# Shaping a nanobody against a BrnT family toxin

The target is a bacterial BrnT family toxin: MLIEYDENKRQRTLDERGLDFAHATQLFDGIHLTAVDDRTDYGEMRYISMGYLQGRLVVCVWTYRPIDAPTHRRIISMRRANDREIKKFTAAIHR

The starting nanobody, numbered sequentially rather than by an antibody scheme, is: EVQLVESGGGLVQAGGSLRLFCAASGFTVSDYRMAWLRQAPGKRREWVAYINRKGRIAYADSVRDRFTISRDNAKNTVSLQMNSLKPEDTAIYFCAALKERPSDGLVWVEDFEHWGQGTQVTVSS

Here is the predicted structure of the unmutated complex.
Amino acid sequence: MLIEYDENKRQRTLDERGLDFAHATQLFDGIHLTAVDDRTDYGEMRYISMGYLQGRLVVCVWTYRPIDAPTHRRIISMRRANDREIKKFTAAIHR
Amino acid sequence: EVQLVESGGGLVQAGGSLRLFCAASGFTVSDYRMAWLRQAPGKRREWVAYINRKGRIAYADSVRDRFTISRDNAKNTVSLQMNSLKPEDTAIYFCAALKERPSDGLVWVEDFEHWGQGTQVTVSS
């Protein structure tokens, strides 16, 4: 599956956090965990994935595009995992 | 008492189809978030398909376009139609249920409260 994103958001995230949406395949091709983002009862279903990008554990919010016959993962946001998320990831991969 | 009982597993050739069923008792399936999860030998348990109380559906990337989750409120069952099966789909498949949305709204495999015993699906090459 290919990666897509808003270019302005990609550049801002790269500048502010050192994380590049364009490299998201590293996360999805490596060991990772995915949750369903069920925070709202409306809109498209989103997904949250935790995995490694250049040795750092990151949290990536994404969705499928096109919705009906997906060919891409659209990256919505990406950030470093916090301490609680690191603990959850570590526990889950050792189960 | 809450119980989930899976059925429909078996041995099938690659490219074939199976339909799994999950019969729920002690609760109404539409009041819960329902999922199919699977565990392959030597692998961690992973979610496969998910349906929330409003009927919103999510699929794992590896099964998208091949598997279909559905809910039958009259029979109080959840099913998984599995088409175009591949050897990597070989696993024990579990039906799972979660009543309350987690406080952060994210549903991880570990959040499911009730699990069936599982049904084996084996896909031969």

Every structure and effect on binding here is a computational prediction, not a measurement.

## Trial 1

Is mutating the binder's tyrosine 50 to lysine, arginine 56 to isoleucine, isoleucine 57 to valine and alanine 58 to methionine harmful or helpful? Very harmful, the prediction says.

In the parent sequence, this CDR2 stretch covers target Val36 and Met45, and binder Tyr50 hydrogen-bonds to target Asp38. The variant cannot be placed reliably, and no single mutation can be blamed.

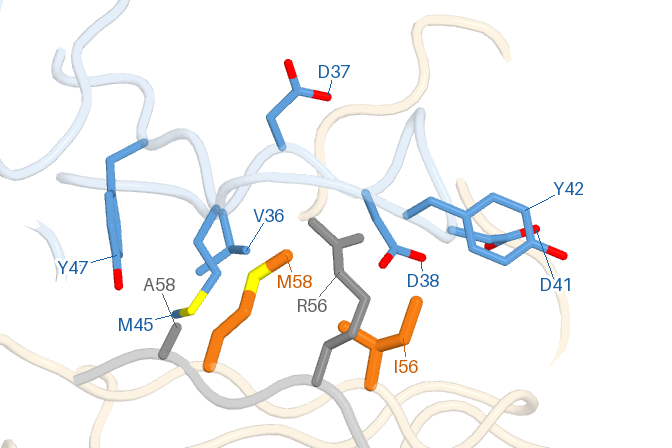
Arginine 56 to isoleucine and alanine 58 to methionine near target Val36 and Met45, with old side chains gray, new ones orange and target residues blue. These views use one predicted model apiece and draw its polar contacts as dashes; the text goes by what most predictions agree on, which may be fewer bonds.

## Trial 2

What does glycine 105 to leucine do? It impairs predicted binding.

Binder Gly105, in CDR3, forms backbone hydrogen bonds with target Asp38 and Arg39. Leucine rests against Arg39 but loses those bonds, suggesting that this pairing needs glycine's flexibility.

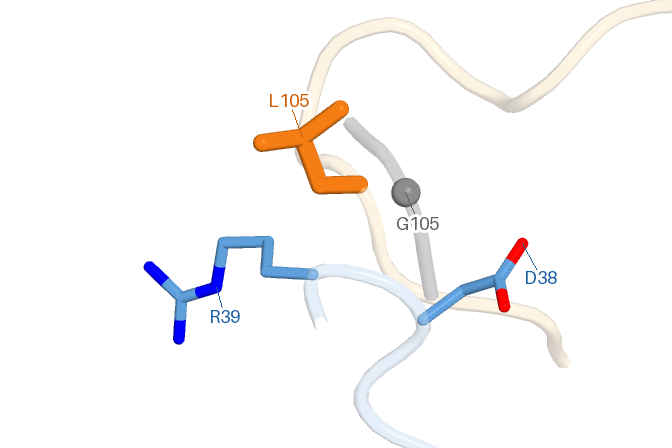
Glycine 105 to leucine beside target Asp38 and Arg39.

## Trial 3

Would tyrosine 59 to tryptophan, serine 103 to proline, leucine 106 to phenylalanine and tryptophan 108 to methionine change binding? Yes, it is predicted to strengthen, and all four enter the parent sequence.

Binder Trp59 gains a backbone hydrogen bond to target Tyr47, which tyrosine only grazes. In CDR3, position 103 still has no lasting contact, Phe106 keeps leucine's partners, and Met108 retains only target Lys88 from tryptophan's broad footprint. This trial alone cannot apportion credit.

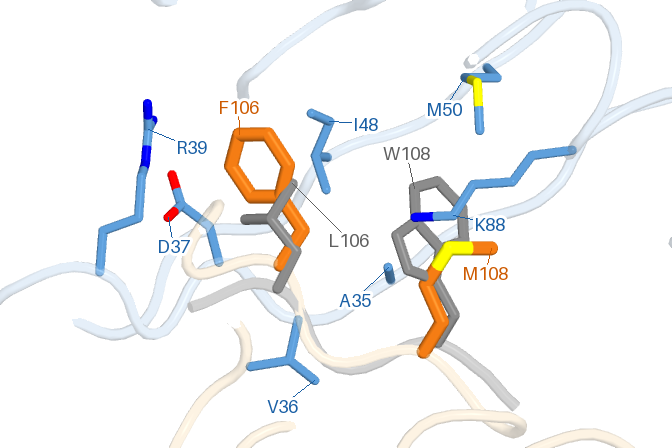
Tryptophan 108 to methionine and leucine 106 to phenylalanine near target Arg39, Ile48 and Lys88.

## Trial 4

Is binding lost on returning tryptophan 59 to tyrosine? Yes, predicted binding declines.

The backbone hydrogen bond to target Tyr47 disappears. This reversal isolates a benefit of binder Trp59, whose larger ring may hold the backbone in a bonding position.

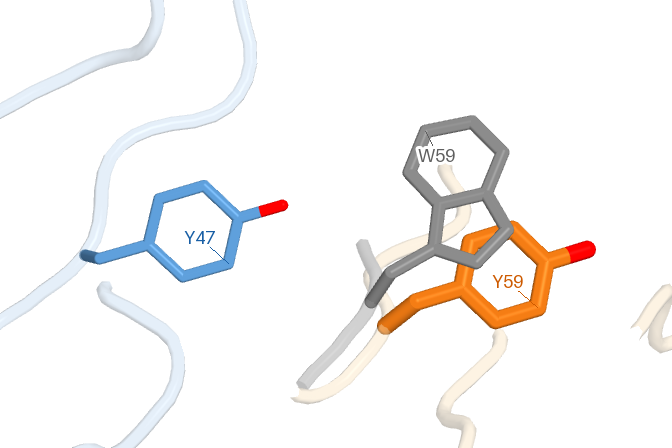
Tryptophan 59 to tyrosine beside target Tyr47.

## Trial 5

Does binding go down after leucine 98 to lysine? Yes, it is computed to fall.

Neither side chain at this CDR3 position touches the target steadily, so the contacts do not explain the result.

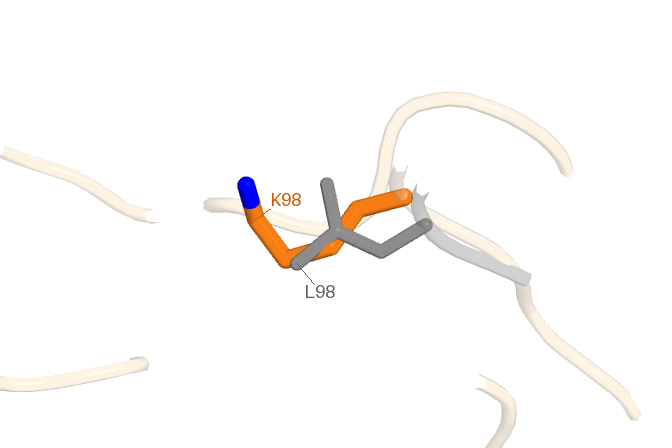
Leucine 98 to lysine, with no target residue close enough to draw.

## Trial 6

Do arginine 56 to glutamate, alanine 58 to leucine, tryptophan 59 to phenylalanine and valine 107 to methionine help or harm the complex? They are predicted to harm it greatly.

No dependable arrangement emerges. Binder Arg56 normally forms a salt bridge with target Asp41, which glutamate might repel, while leucine might crowd the space around binder Ala58. The four effects cannot be separated here.

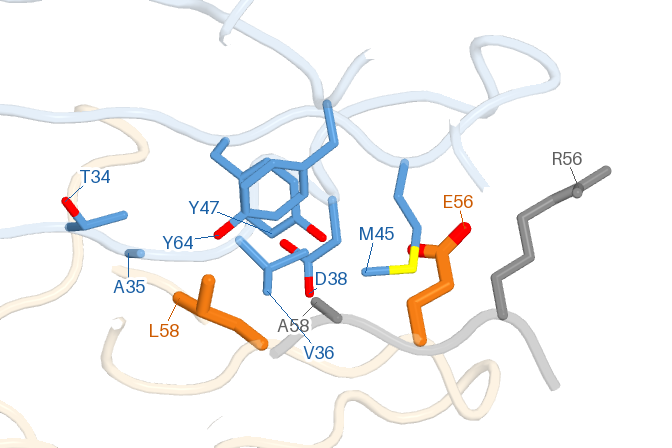
Alanine 58 to leucine and arginine 56 to glutamate near target Val36, Met45 and Tyr47.

## Trial 7

Would lysine 54 to arginine make the nanobody bind differently? Essentially no, by prediction, and the parent sequence keeps lysine.

Both side chains form a salt bridge from CDR2 to target Asp41, so the positive charge probably matters more than the group carrying it.

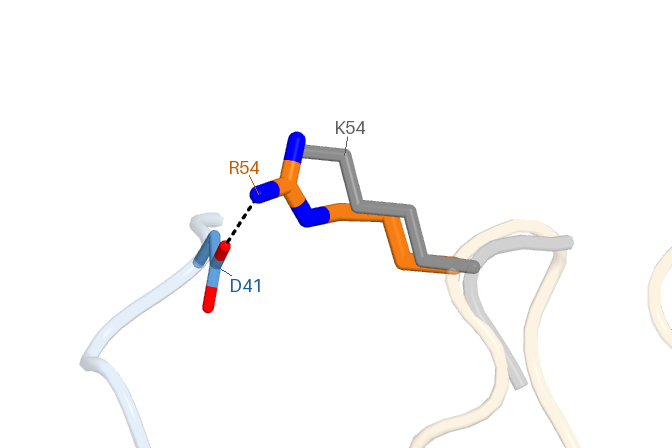
Lysine 54 to arginine beside target Asp41.

## Trial 8

Does alanine 58 to leucine alone cost binding? Yes, modelled binding drops sharply.

Leucine meets the same target residues, Val36, Met45 and Tyr47. However, binder Tyr50 stops packing against target Asp38, and binder Arg56 loses its salt bridge to target Asp41. The added bulk seems to disturb a close fit.

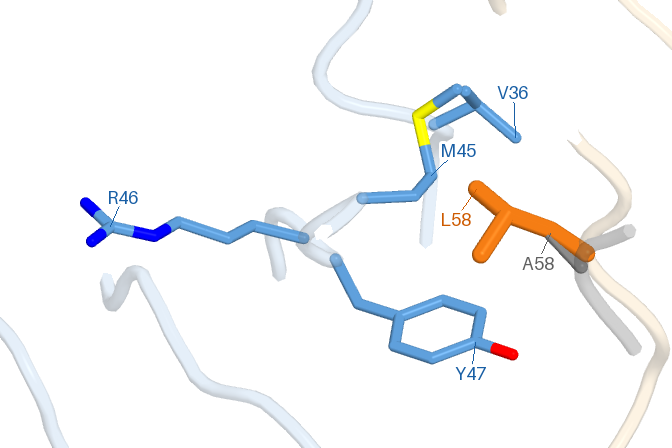
Alanine 58 to leucine against target Val36, Met45 and Tyr47.

## Trial 9

After arginine 33 to threonine, arginine 56 to serine, arginine 101 to methionine and glutamate 110 to arginine, does binding fall? Yes, steeply in the prediction.

The mutations remove binder Arg33 and Arg56, which pair with target Asp38 and Asp41 respectively. Losing positive charge opposite this acidic loop is a plausible cause, but the variant's placement is too uncertain to tell.

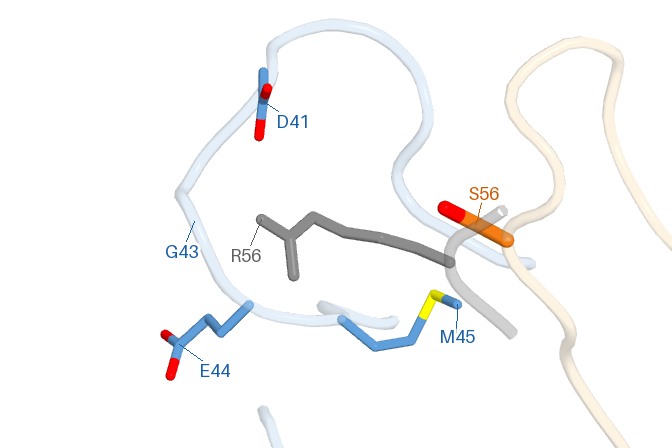
Arginine 56 to serine near target Asp41, Gly43 and Glu44.

## Trial 10

Is tyrosine 50 to arginine helpful or harmful? It is computed to be severely harmful.

Binder Tyr50 lies against target Val36 and Met45 while hydrogen-bonding to target Asp38. With arginine, no convincing complex emerges. A complementary charge apparently cannot replace the flat ring and its hydroxyl.

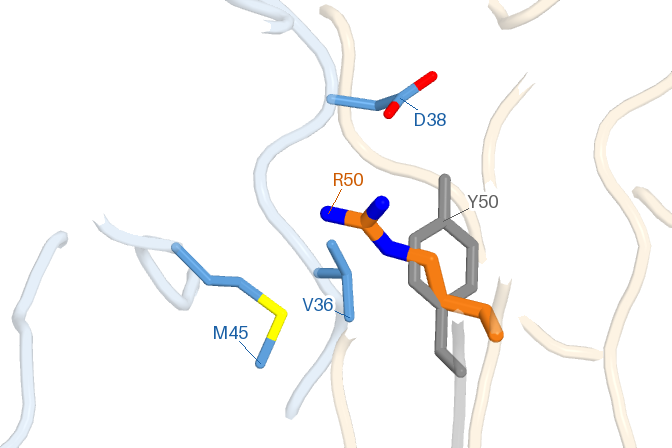
Tyrosine 50 to arginine near target Val36, Asp38 and Met45.

## Trial 11

What does valine 107 to aspartate do? It enhances predicted binding and joins the parent sequence.

Binder Val107 pairs its backbone with target Val36, whereas Asp107 lies against target Ala92. CDR3 appears to rearrange: Gly105 loses its bond to target Asp38, while framework Trp47 gains packing on target Thr34 and Ala35. The benefit may come from this wider resettling.

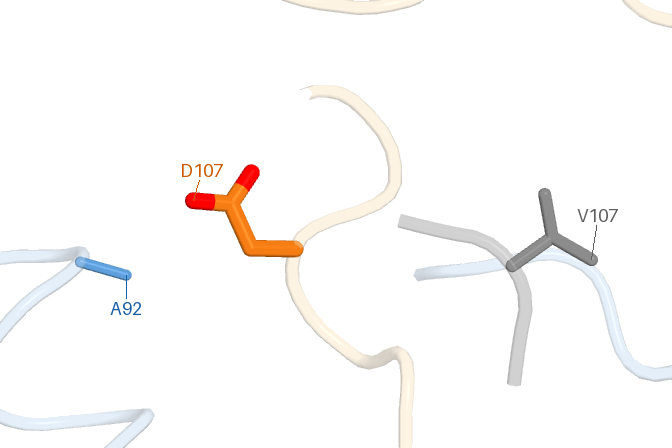
Valine 107 to aspartate near target Ala92, with the old binder laid onto the new pose.

## Trial 12

Is binding lost with phenylalanine 106 to valine? No, a gain is predicted, and valine is carried forward.

Binder Phe106 now touches target Ile48, Met50, Val59 and Glu85. Valine keeps Ile48 and Met50 and trades the others for Leu33 and Ser49. Its compact, branched side chain may fit these largely hydrophobic strands better. Binder Pro102 also settles against target Asp38 and Arg39.

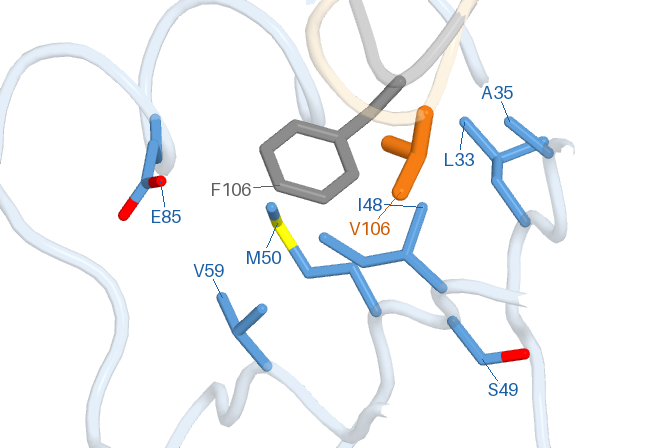
Phenylalanine 106 to valine among target Leu33, Ile48, Ser49 and Met50.

## Trial 13

Does binding go down with arginine 33 to histidine, lysine 54 to aspartate, valine 106 to glutamate and aspartate 107 to proline? Yes, it is expected to fall a long way.

In the parent sequence, Arg33, Lys54 and Asp107 form salt bridges with target Asp38, Asp41 and Arg95 respectively. The mutations threaten each pairing and put a charge at a hydrophobic contact. Any could contribute, and the variant has no trustworthy structure.

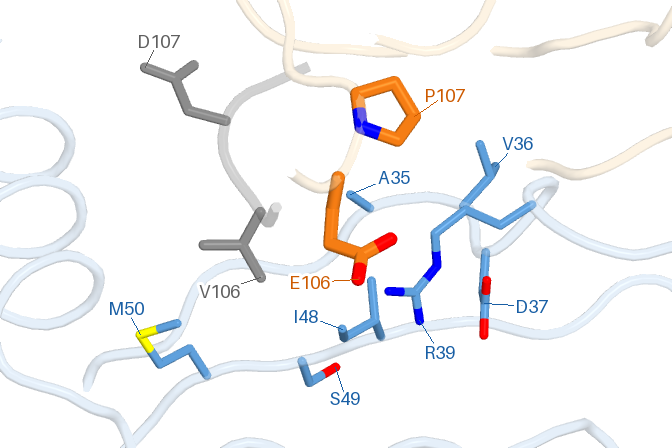
Valine 106 to glutamate and aspartate 107 to proline, laid onto the earlier design's pose near target Val36, Ile48 and Met50.

## Trial 14

Would asparagine 52 to glycine, tryptophan 59 to tyrosine, proline 103 to glutamate and aspartate 107 to glycine alter binding? Yes, it is modelled as far weaker.

The binder shifts, and these positions lose their hydrogen bonds to target Asp38 and Tyr47, packing on Val36 and salt bridge with Arg95. Only the mutation at 59 has been tried alone, so the others' shares are unknown.

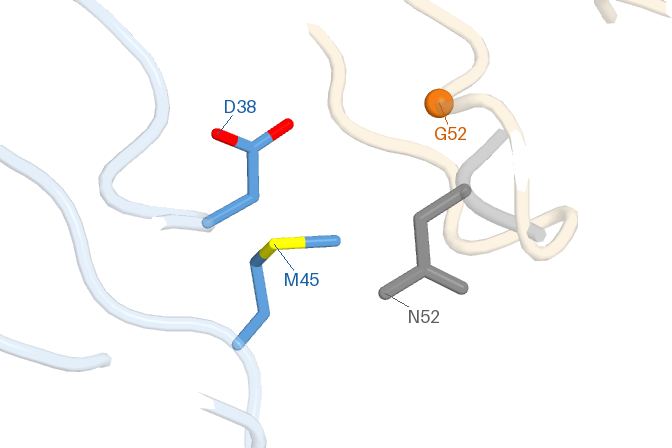
Asparagine 52 to glycine near target Asp38 and Met45.

## Trial 15

Does returning methionine 108 to tryptophan help or harm? It harms predicted binding.

Both residues touch target Ala35 and Val36. With tryptophan, though, binder Pro102 leaves target Asp38 and Arg39, and binder Val106 leaves target Ile48. Flexible methionine may better accommodate the loop's present shape.

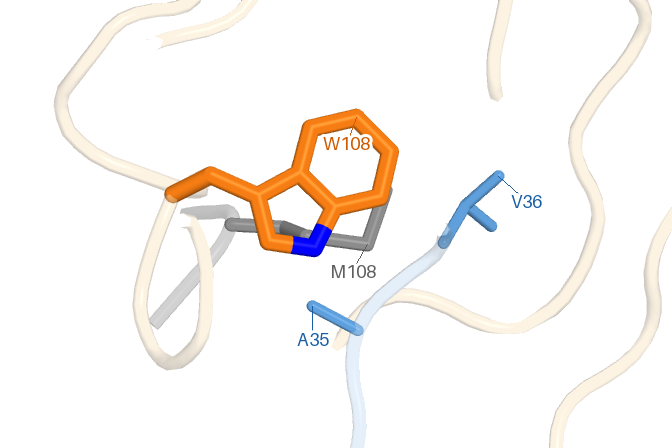
Methionine 108 to tryptophan beside target Ala35 and Val36.

## Trial 16

What does arginine 56 to lysine do? It weakens computed binding.

Binder Arg56 forms a salt bridge with target Asp41 and hydrogen-bonds to the backbone of target Gly43. Lysine merely brushes target Gly43 and Met45. Since the charge is unchanged, arginine's reach and branched hydrogen-bonding group probably matter.

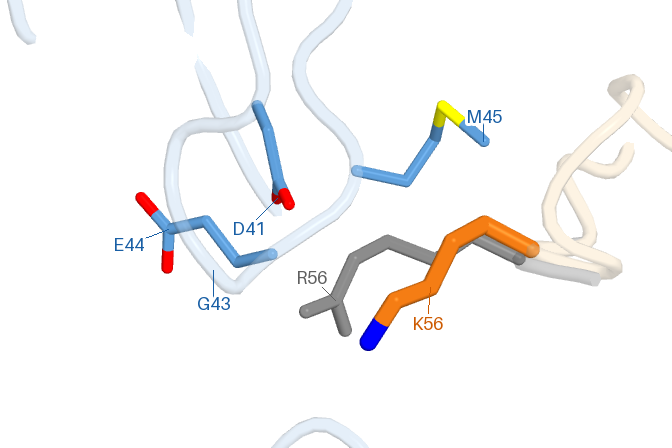
Arginine 56 to lysine near target Asp41, Gly43 and Met45.

## What this target wants

The best design comes from trial 12 and is predicted to bind far better than the start, carrying Trp59, Pro103, Val106, Asp107 and Met108: EVQLVESGGGLVQAGGSLRLFCAASGFTVSDYRMAWLRQAPGKRREWVAYINRKGRIAWADSVRDRFTISRDNAKNTVSLQMNSLKPEDTAIYFCAALKERPPDGVDMVEDFEHWGQGTQVTVSS

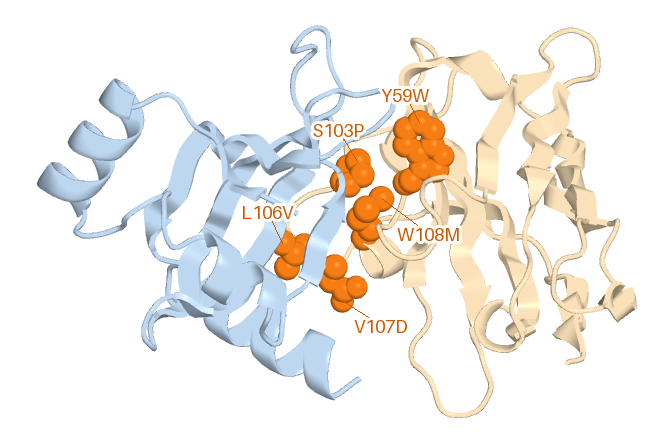
The final complex, with the target pale blue, the binder pale orange and side chains that differ from the start as orange spheres.

Facing the target's acidic loop, the predictions favor positive charges and hydrogen-bond donors: binder Arg33 and Asn52 at target Asp38, and binder Arg56 with either lysine or arginine at 54 against target Asp41. Over target Val36, Met45 and Tyr47, they favor aromatic Tyr50, small Ala58 and Trp59 in the binder. Framework Trp47, Asp61 and Arg64 add contacts but remain untested.

In CDR3, they favor compact, hydrophobic Val106 on target Ile48 and Met50, Asp107 near target Arg95, and flexible Met108 on target Ala35 and Val36. They disfavor bulk at binder position 58, arginine at 50, lysine at 56 or 98 and, at least in the starting loop, leucine at 105.